How does a small protein grip a surface made mostly of loop? On this bacterial glutathione peroxidase, the site is a proline-rich stretch beside a strand bearing lysine and arginine. Nonpolar rings, backbone polar groups and positive charges lie close together, and a 68-residue helical minibinder has to accommodate them all.

Target sequence: MISSKRRLIASLLFFQSVLSVHSAPNLLGIPLVDIYGRQGALGAWEGQVILVVNVASECGYTRQYAGLEALYQKYKDKGFVVLGFPSNDYGAQEPGTNADIQKFCSSTYNVTFPLFSKVSLRTKAHPLFTALTSPESPIPGPITWNFNKFLIGSDGVLKARFSSDTEPDSLELKNAVDKELEAKTKRR

Starting binder: QLKKLTLKEAIKEYEKQRAKYYKEKTPKSKKEFLAYLQELLKALPPEDQEYFAKGYGPPPEKEEEYLQ

The predicted pose of the binder on its target:
Amino acid sequence: MISSKRRLIASLLFFQSVLSVHSAPNLLGIPLVDIYGRQGALGAWEGQVILVVNVASECGYTRQYAGLEALYQKYKDKGFVVLGFPSNDYGAQEPGTNADIQKFCSSTYNVTFPLFSKVSLRTKAHPLFTALTSPESPIPGPITWNFNKFLIGSDGVLKARFSSDTEPDSLELKNAVDKELEAKTKRR
Amino acid sequence: QLKKLTLKEAIKEYEKQRAKYYKEKTPKSKKEFLAYLQELLKALPPEDQEYFAKGYGPPPEKEEEYLQ
């Protein structure tokens, strides 16, 4: 077991391996570039419940943008955000430029949640997605297609993942968001 | 499971086992889940193992199989 052996071999200086129940990577320091080319980090949303979604404009699931926007509007005032990361790596379904993508999302789906500069997910995966999928992640394993969803709690830790066919308005996804928003208020 | 799997079958099984692990999320259940992921990789043809292990989707010529 790669994860188990790394825990056992790792020195006491690797506190994350000693605290295996919380052996999640530090996500908040990961650099991000938004769709307009502006530099930032995931920590800009520290303390919020974050839904990270790898997206595409020419996918059978692209209609989920409408549900993602509705989810964002419903919960944003409670400390929730959706972060959309376009990628061309699943089916070549995001061929356009960042400008093309931004125009499409705003004009067709009235997207107001943050979008990011197009990312690689296959060969040189963006560090956020490497961290979310690695054996050190709380919920490891590959991205399976466009519109995979990663729910990060207000503590900066990955709490849930959802496949492409989990709709943004599904009870499953809404209940998970509600749970994390409830946990956020109890942190006080 | 030692039987050979298609890429689509391995993805479905991975998602099922991920959901099972999600309900528990203990160090023990994570260890079992990671072990199971290694068994899923071994059940795939070699050409699919890289795509599955690194978070890749199916190769273009196998997309129909993946989407069904």
């Amino acid at each position: 077991m790669i994860s188990s052996k790394r825990r056992l071999i790792a020195s006491l200086l690797f506190f994350q391996s000693v605290l295996s129940v919380h052996s999640a990577p530090n996500l908040l320091g990961i650099p991000l570039v938004d769709i307009y080319g502006r530099q930032g980090a995931l920590g800009a949303w520290e303390g919020q419940v974050i839904l990270v979604v790898n997206v595409a404009s020419e996918c059978g699931y692209t209609r989920q943008y409408a549900g993602l926007e509705a989810l964002y509007q419903k919960y944003k005032d409670k400390g929730f955000v959706v972060l959309g990361f376009p990628s061309n790596d699943y089916g070549a379904q995001e061929p356009g430029t960042n400008a093309d993508i931004q125009k499409f999302c705003s004009s067709t789906y009235n997207v107001t949640f943050p979008l990011f500069s197009k990312v690689s997910l296959r060969t040189k995966a963006h560090p956020l997605f490497t961290a979310l999928t690695s054996p050190e992640s709380p919920i490891p394993g590959p991205i399976t297609w466009n519109f995979n969803k990663f729910l990060i709690g207000s503590d900066g830790v990955l709490k849930a993942r959802f496949s492409s066919d989990t709709e943004p308005d599904s009870l499953e996804l809404k209940n998970a968001v509600d749970k994390e928003l409830e946990a956020k208020t109890k942190r006080r | 499971q030692l039987k050979k799997l298609t890429l689509k079958e391995a993805i479905k099984e991975y998602e099922k086992q991920r959901a099972k692990y999600y309900k528990e999320k203990t160090p023990k259940s994570k260890k079992e889940f990671l072990a199971y992921l290694q068994e899923l990789l071994k059940a795939l043809p070699p050409e699919d193992q890289e795509y599955f292990a690194k978070g890749y989707g199916p190769p273009p010529e196998k997309e129909e199989e993946y989407l069904q």

Nothing here is measured: every structure and outcome is a computer prediction. Each trial makes two substitutions in the reference, the best binder so far. Target residues are always labelled as such, and all others are the binder's.

## Trial 1: Y22R + L34Y

Y22 in helix 1 rests against target A160, and L34 in helix 2 against target P140. What happens with arginine and tyrosine in their places?

Prediction: The variant underperforms the start in silico and has no reliable placement on the target. Arginine may be unwelcome near target K159 and R161, or tyrosine may crowd the proline.

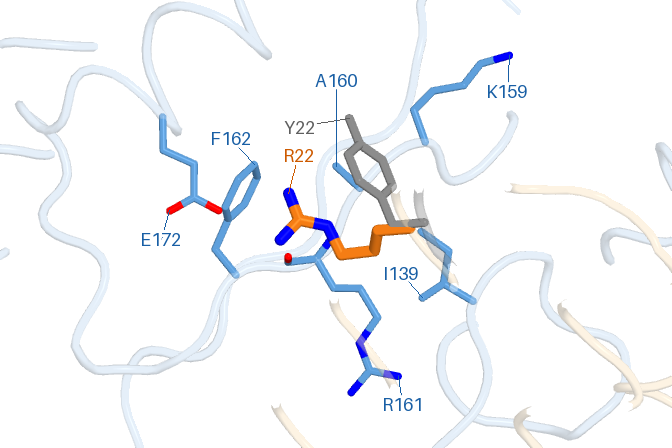
Y22R overlaid on the reference pose near target K159, A160 and R161, with the old side chain gray, the new one orange and target residues blue. In every panel, a dashed line is a polar contact in that particular model; the description keeps to bonds found in a majority of the models.

## Trial 2: Y21F + F33I

Y21 in helix 1 touches target I139 and hydrogen-bonds to the backbone of target P138, while F33 in helix 2 lies against target P140. How do phenylalanine and isoleucine compare?

Prediction: Predicted affinity is lower, and the binding mode is uncertain. Phenylalanine lacks the hydroxyl for that hydrogen bond, and isoleucine has no flat face to lay against proline. Either loss could matter.

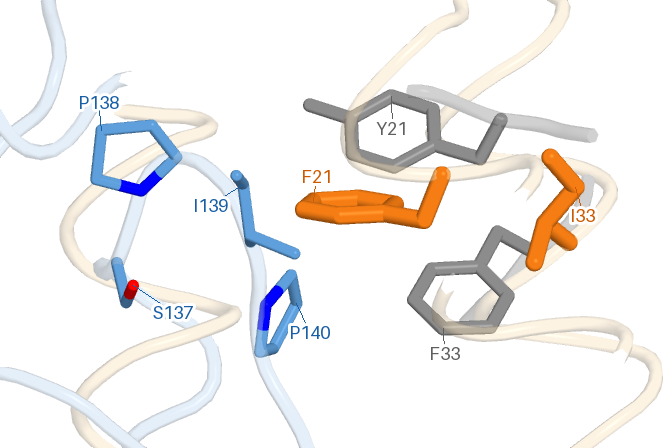
Y21F + F33I overlaid on the reference pose beside target P138, I139 and P140.

## Trial 3: K31L + G57D

K31 in helix 2 makes no lasting target contact, and loop residue G57 only grazes target Y90 and R122. What do leucine and aspartate do here?

Prediction: The pair comes out behind, with no clear docking position. The old contacts explain little, though the loop may need glycine's flexibility.

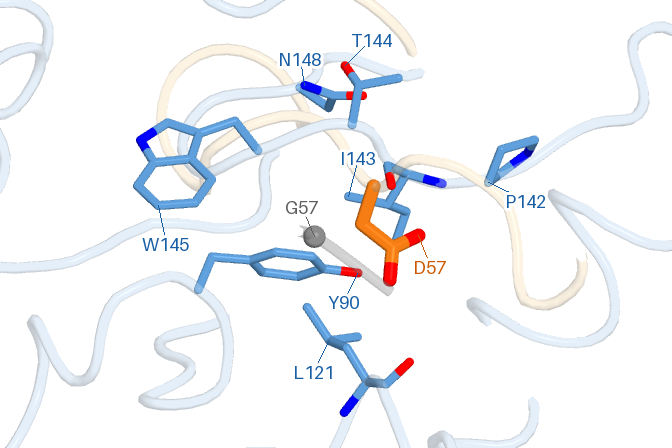
G57D overlaid on the reference pose near target Y90, L121 and W145.

## Trial 4: E15N + F33L

E15 in helix 1 touches and hydrogen-bonds to target T144, and F33 meets target P140. What if they become asparagine and leucine?

Prediction: The change is predicted to impair binding, so the start remains the reference. No dependable complex emerges. Asparagine may be too short to reach the threonine, and position 33 again loses its aromatic ring.

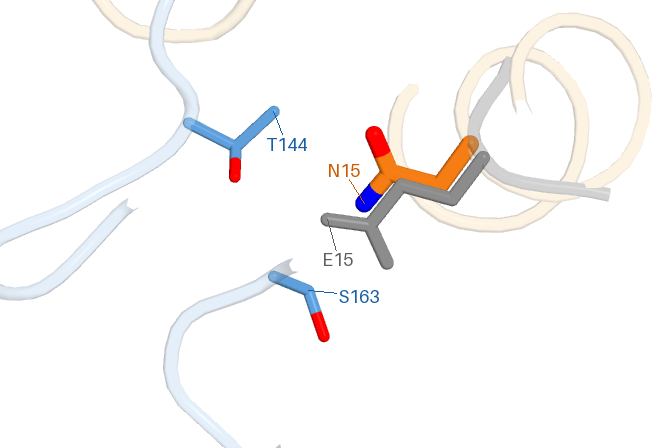
E15N overlaid on the reference pose beside target T144 and S163.

## Trial 5: Y22Q + A35K

Y22 touches only target A160, while A35 in helix 2 has no regular partner on the target. How does the binder fare with glutamine and lysine?

Prediction: Predicted affinity is much higher, and this variant becomes the reference. Q22 fits against target I139, A160 and R161 and hydrogen-bonds to that arginine's backbone. The binder's K25 also gains contact with target I139. Since K35 makes no consistent contact, glutamine's amide pairing with the strand backbone is the likelier cause, although neither substitution is tested alone.

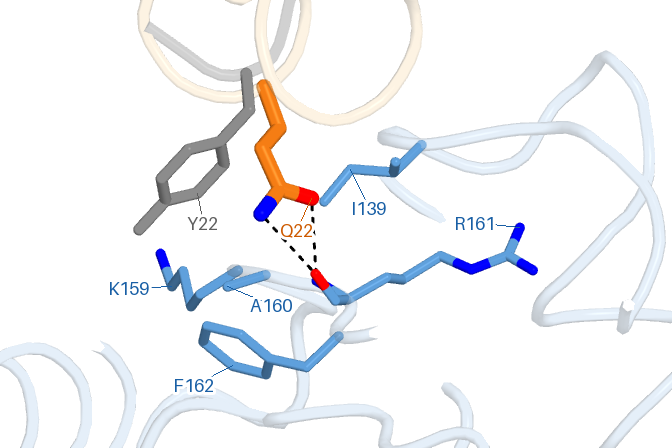
Y22Q beside target I139, A160 and R161.

## Trial 6: R18V + Q22F

R18 in helix 1 lies against target I139 and R161, putting two positive charges close together. Q22 bonds to the backbone of the same target arginine. What follows if both turn nonpolar?

Prediction: The variant falls far behind the reference and lacks a convincing pose. Phenylalanine cannot make glutamine's hydrogen bond, and valine is probably too short to replace arginine's packing.

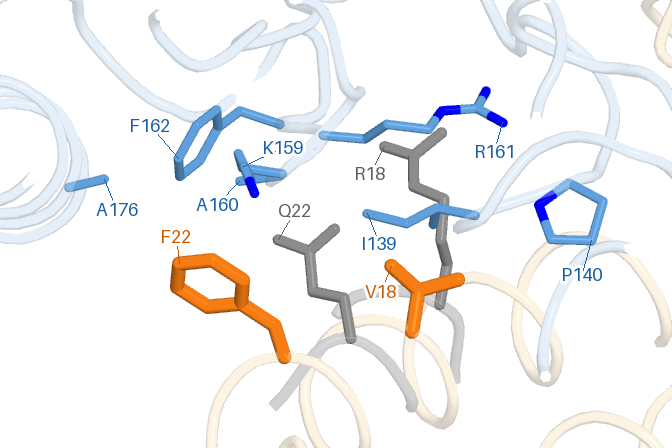
R18V + Q22F near target I139, A160 and R161.

## Trial 7: R18E + L37K

R18 sits against target R161, and L37 in helix 2 brushes target P140 and G141. What comes of reversing the first residue's charge and giving the second a positive one?

Prediction: Modelled affinity drops sharply, and the binder's position is unresolved. A salt bridge to target R161 looks attractive on paper, but the long side chain of R18 may be worth more. Alternatively, K37 may disturb the binder's own packing.

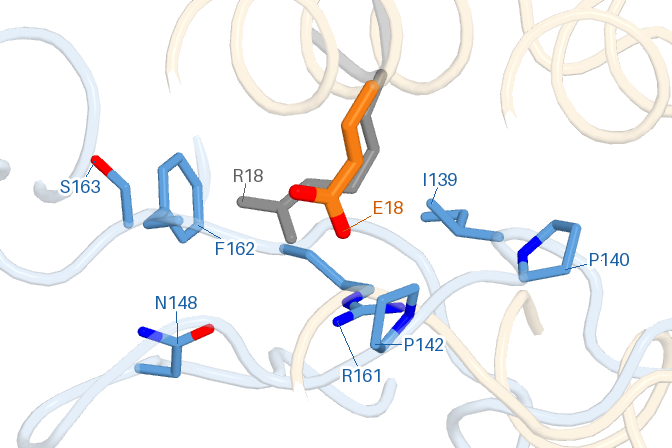
R18E overlaid on the reference pose near target I139, N148 and R161.

## Trial 8: Y14M + Y56N

Y14 in helix 1 covers target G141, P142 and T144 and hydrogen-bonds to target R161. Loop residue Y56 touches target R122 and T123, hydrogen-bonding to the latter. How do methionine and asparagine serve instead?

Prediction: They underperform in silico. M14 retains only target P142 and N56 only target R122. R18 gains a hydrogen bond to the backbone of target P142, apparently too little to offset the lost rings and hydroxyls.

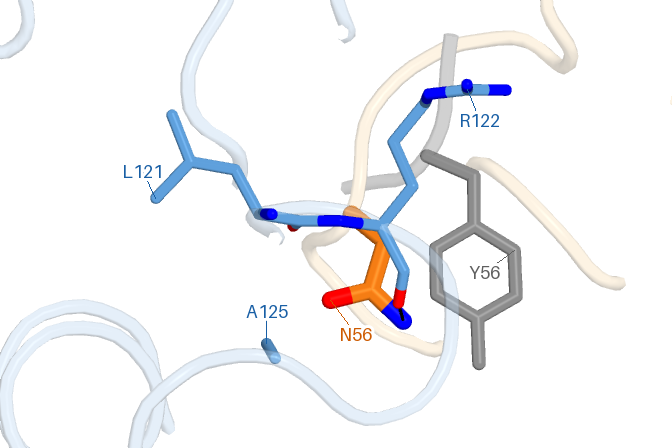
Y56N near target L121, R122 and A125, with the reference overlaid on the new pose.

## Trial 9: K30F + P58V

K30 in helix 2 hydrogen-bonds to the backbone of target P135 and S137 and leans on target P140. Loop residue P58 touches target W145. What is the effect of phenylalanine and valine?

Prediction: Binding is predicted to suffer badly, and no trustworthy pose results. Lysine's amine suits backbone carbonyls in a way phenylalanine cannot, which may explain the drop. Losing proline could also loosen the binder's loop.

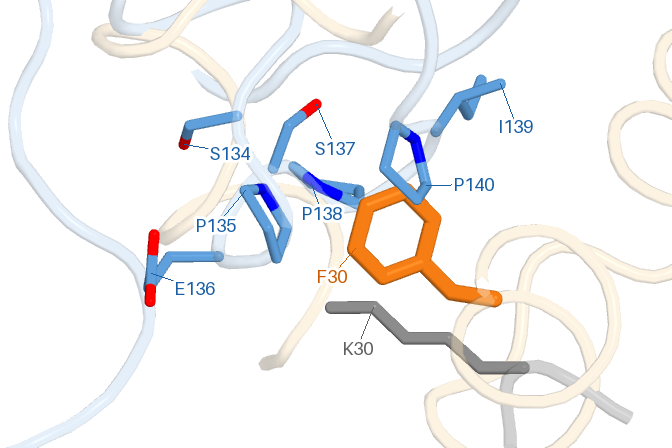
K30F overlaid on the reference pose beside target P135, S137 and P140.

## Trial 10: L67P + Q68K

L67 in helix 4 touches target W145, while the terminal Q68 has no stable contact. Does ending the chain in proline and lysine matter?

Prediction: Computed affinity is about the same, and the reference stays. Neither new residue engages the target. The pose shifts, Y51 meets target R122, and Y14 loses its hydrogen bond to target R161. The tail's contact seems dispensable, or else is compensated.

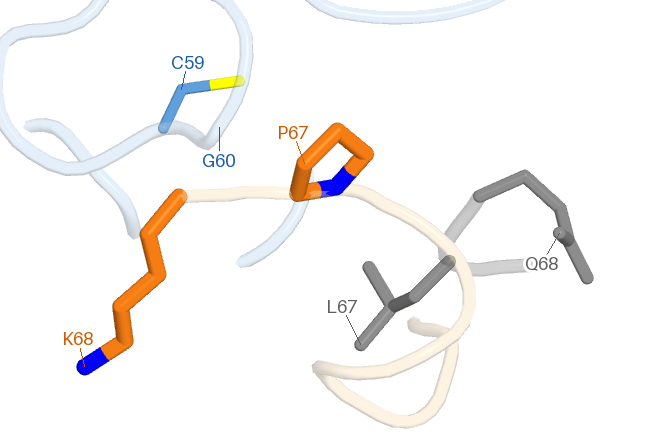
L67P + Q68K with target C59 and G60, the reference overlaid on the new pose.

## Trial 11: K25R + F33Y

K25, in the loop after helix 1, touches target I139 and hydrogen-bonds to the backbone of target K159. F33 rests on target P140. What do two conservative substitutions bring?

Prediction: The variant roughly ties in silico and is not kept. The old contacts persist, and new hydrogen bonds reach the target backbone, from R25 to target L158 and from Y33 to target P140. Y14, however, loses its bond to target R161. The new bonds may merely repay that loss and the cost of displacing water.

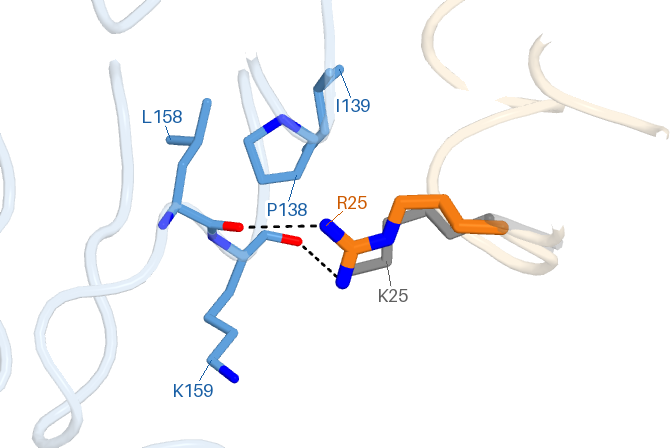
K25R beside target I139, L158 and K159.

## Trial 12: Q22Y + L34F

Q22 contacts target I139, A160 and R161, and L34 now touches both target P135 and P140. How do aromatic rings fare at these positions?

Prediction: Expected affinity is far lower, with no well-defined complex. Restoring tyrosine removes the amide that bonds to the target backbone, consistent with trial 5. Phenylalanine may also fit poorly where leucine sits.

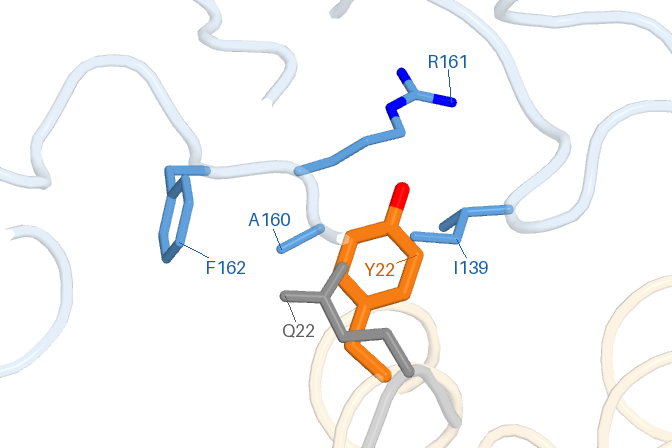
Q22Y overlaid on the reference pose near target I139, A160 and R161.

## Trial 13: Q22H + L34Q

Q22 holds the target strand, and L34 the two target prolines. What about polar replacements, histidine and glutamine?

Prediction: This pair comes out far behind. The binder shifts, neither new residue keeps a steady contact, and K30 loses both its bond to target P135 and its packing against target P140. Histidine probably cannot reproduce glutamine's geometry, while a polar residue at 34 may be a poor match for proline rings.

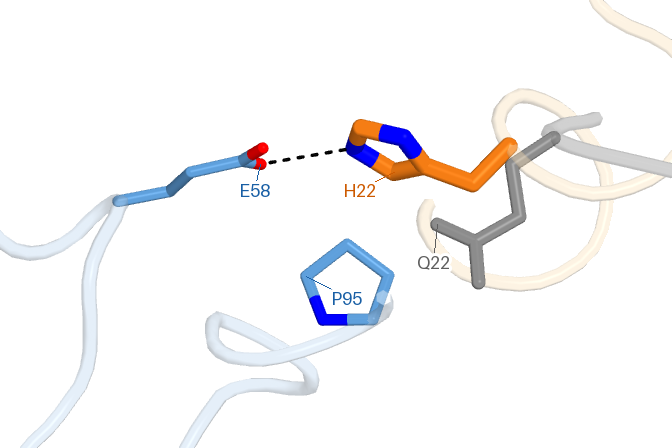
Q22H with target E58 and P95, the reference overlaid on the new pose.

## Trial 14: K25L + Y56F

K25 touches target I139 and bonds to the backbone of target K159. Y56 touches target R122 and bonds to target T123. What happens when both lose their polar groups?

Prediction: The variant outperforms the reference in silico and replaces it. L25 keeps the contact with target I139, while F56 now lies against target T133, G141 and P142. Nonpolar packing plausibly outweighs the two lost hydrogen bonds, though the credit cannot be divided between the substitutions.

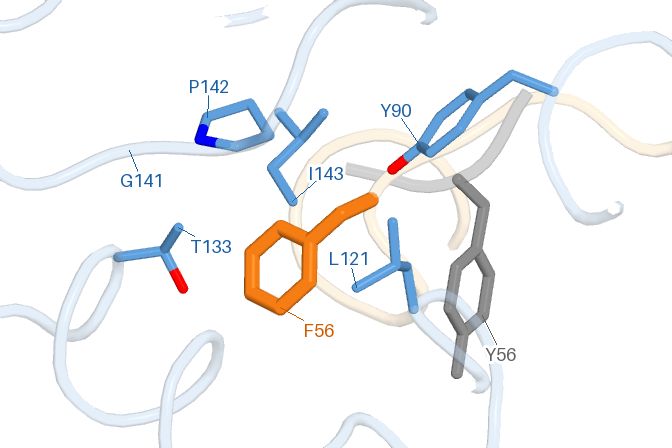
Y56F near target T133, G141 and P142, with the previous reference overlaid on the new pose.

## Trial 15: I11K + E63I

I11 in helix 1 sits against target T144, and E63 in helix 4 has no persistent contact in this reference. What do lysine and isoleucine change?

Prediction: Predicted affinity is essentially unchanged, so the reference stands. K11 still touches target T144 and adds a hydrogen bond to its backbone, while I63 finds no partner. The extra bond may be too exposed to water to count for much.

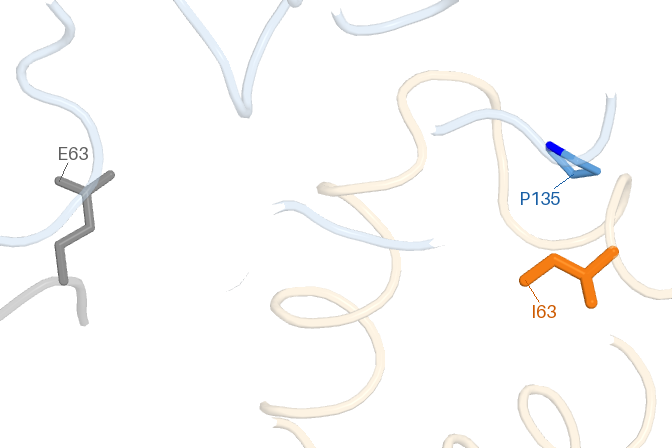
E63I with target P135, the reference overlaid on the new pose.

## The best design

The best design comes from trial 14. It carries Y22Q + K25L + A35K + Y56F, has a confidently modelled interface, and is predicted to bind far better than the start.

Final binder: QLKKLTLKEAIKEYEKQRAKYQKELTPKSKKEFLKYLQELLKALPPEDQEYFAKGFGPPPEKEEEYLQ

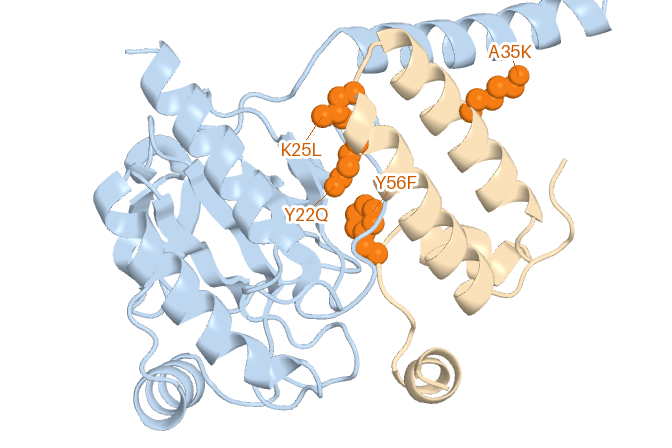
The final complex, with the target pale blue, the binder pale orange and the side chains that differ from the start as orange spheres.

## What this target wants

The predictions favor a binder that covers the target's proline-rich loop and hydrogen-bonds to selected backbone groups. Because substitutions come in pairs, preferences at single positions are inferences.

On helix 1, the favored residues are glutamine at 22 for the backbone of target R161, tyrosines at 14 and 21 for the backbone of target P140 and P138, glutamate at 15 for target T144, and arginine at 18 despite the neighboring positive charge. Helix 2 does best with lysine at 30 for the backbone of target P135 and S137, plus an aromatic ring at 33 and leucine at 34 against target P140. Nonpolar side chains complete the interface, with L25 on target I139 and both F56 and the unvaried F52 on target P142.

Position 11 and the C-terminal positions tried appear tolerant. The predictions argue against rings or arginine at 22, aromatic or polar residues at 34, aliphatic residues at 33, and giving up R18 or K30. Extra hydrogen bonds alone do not reliably raise predicted affinity.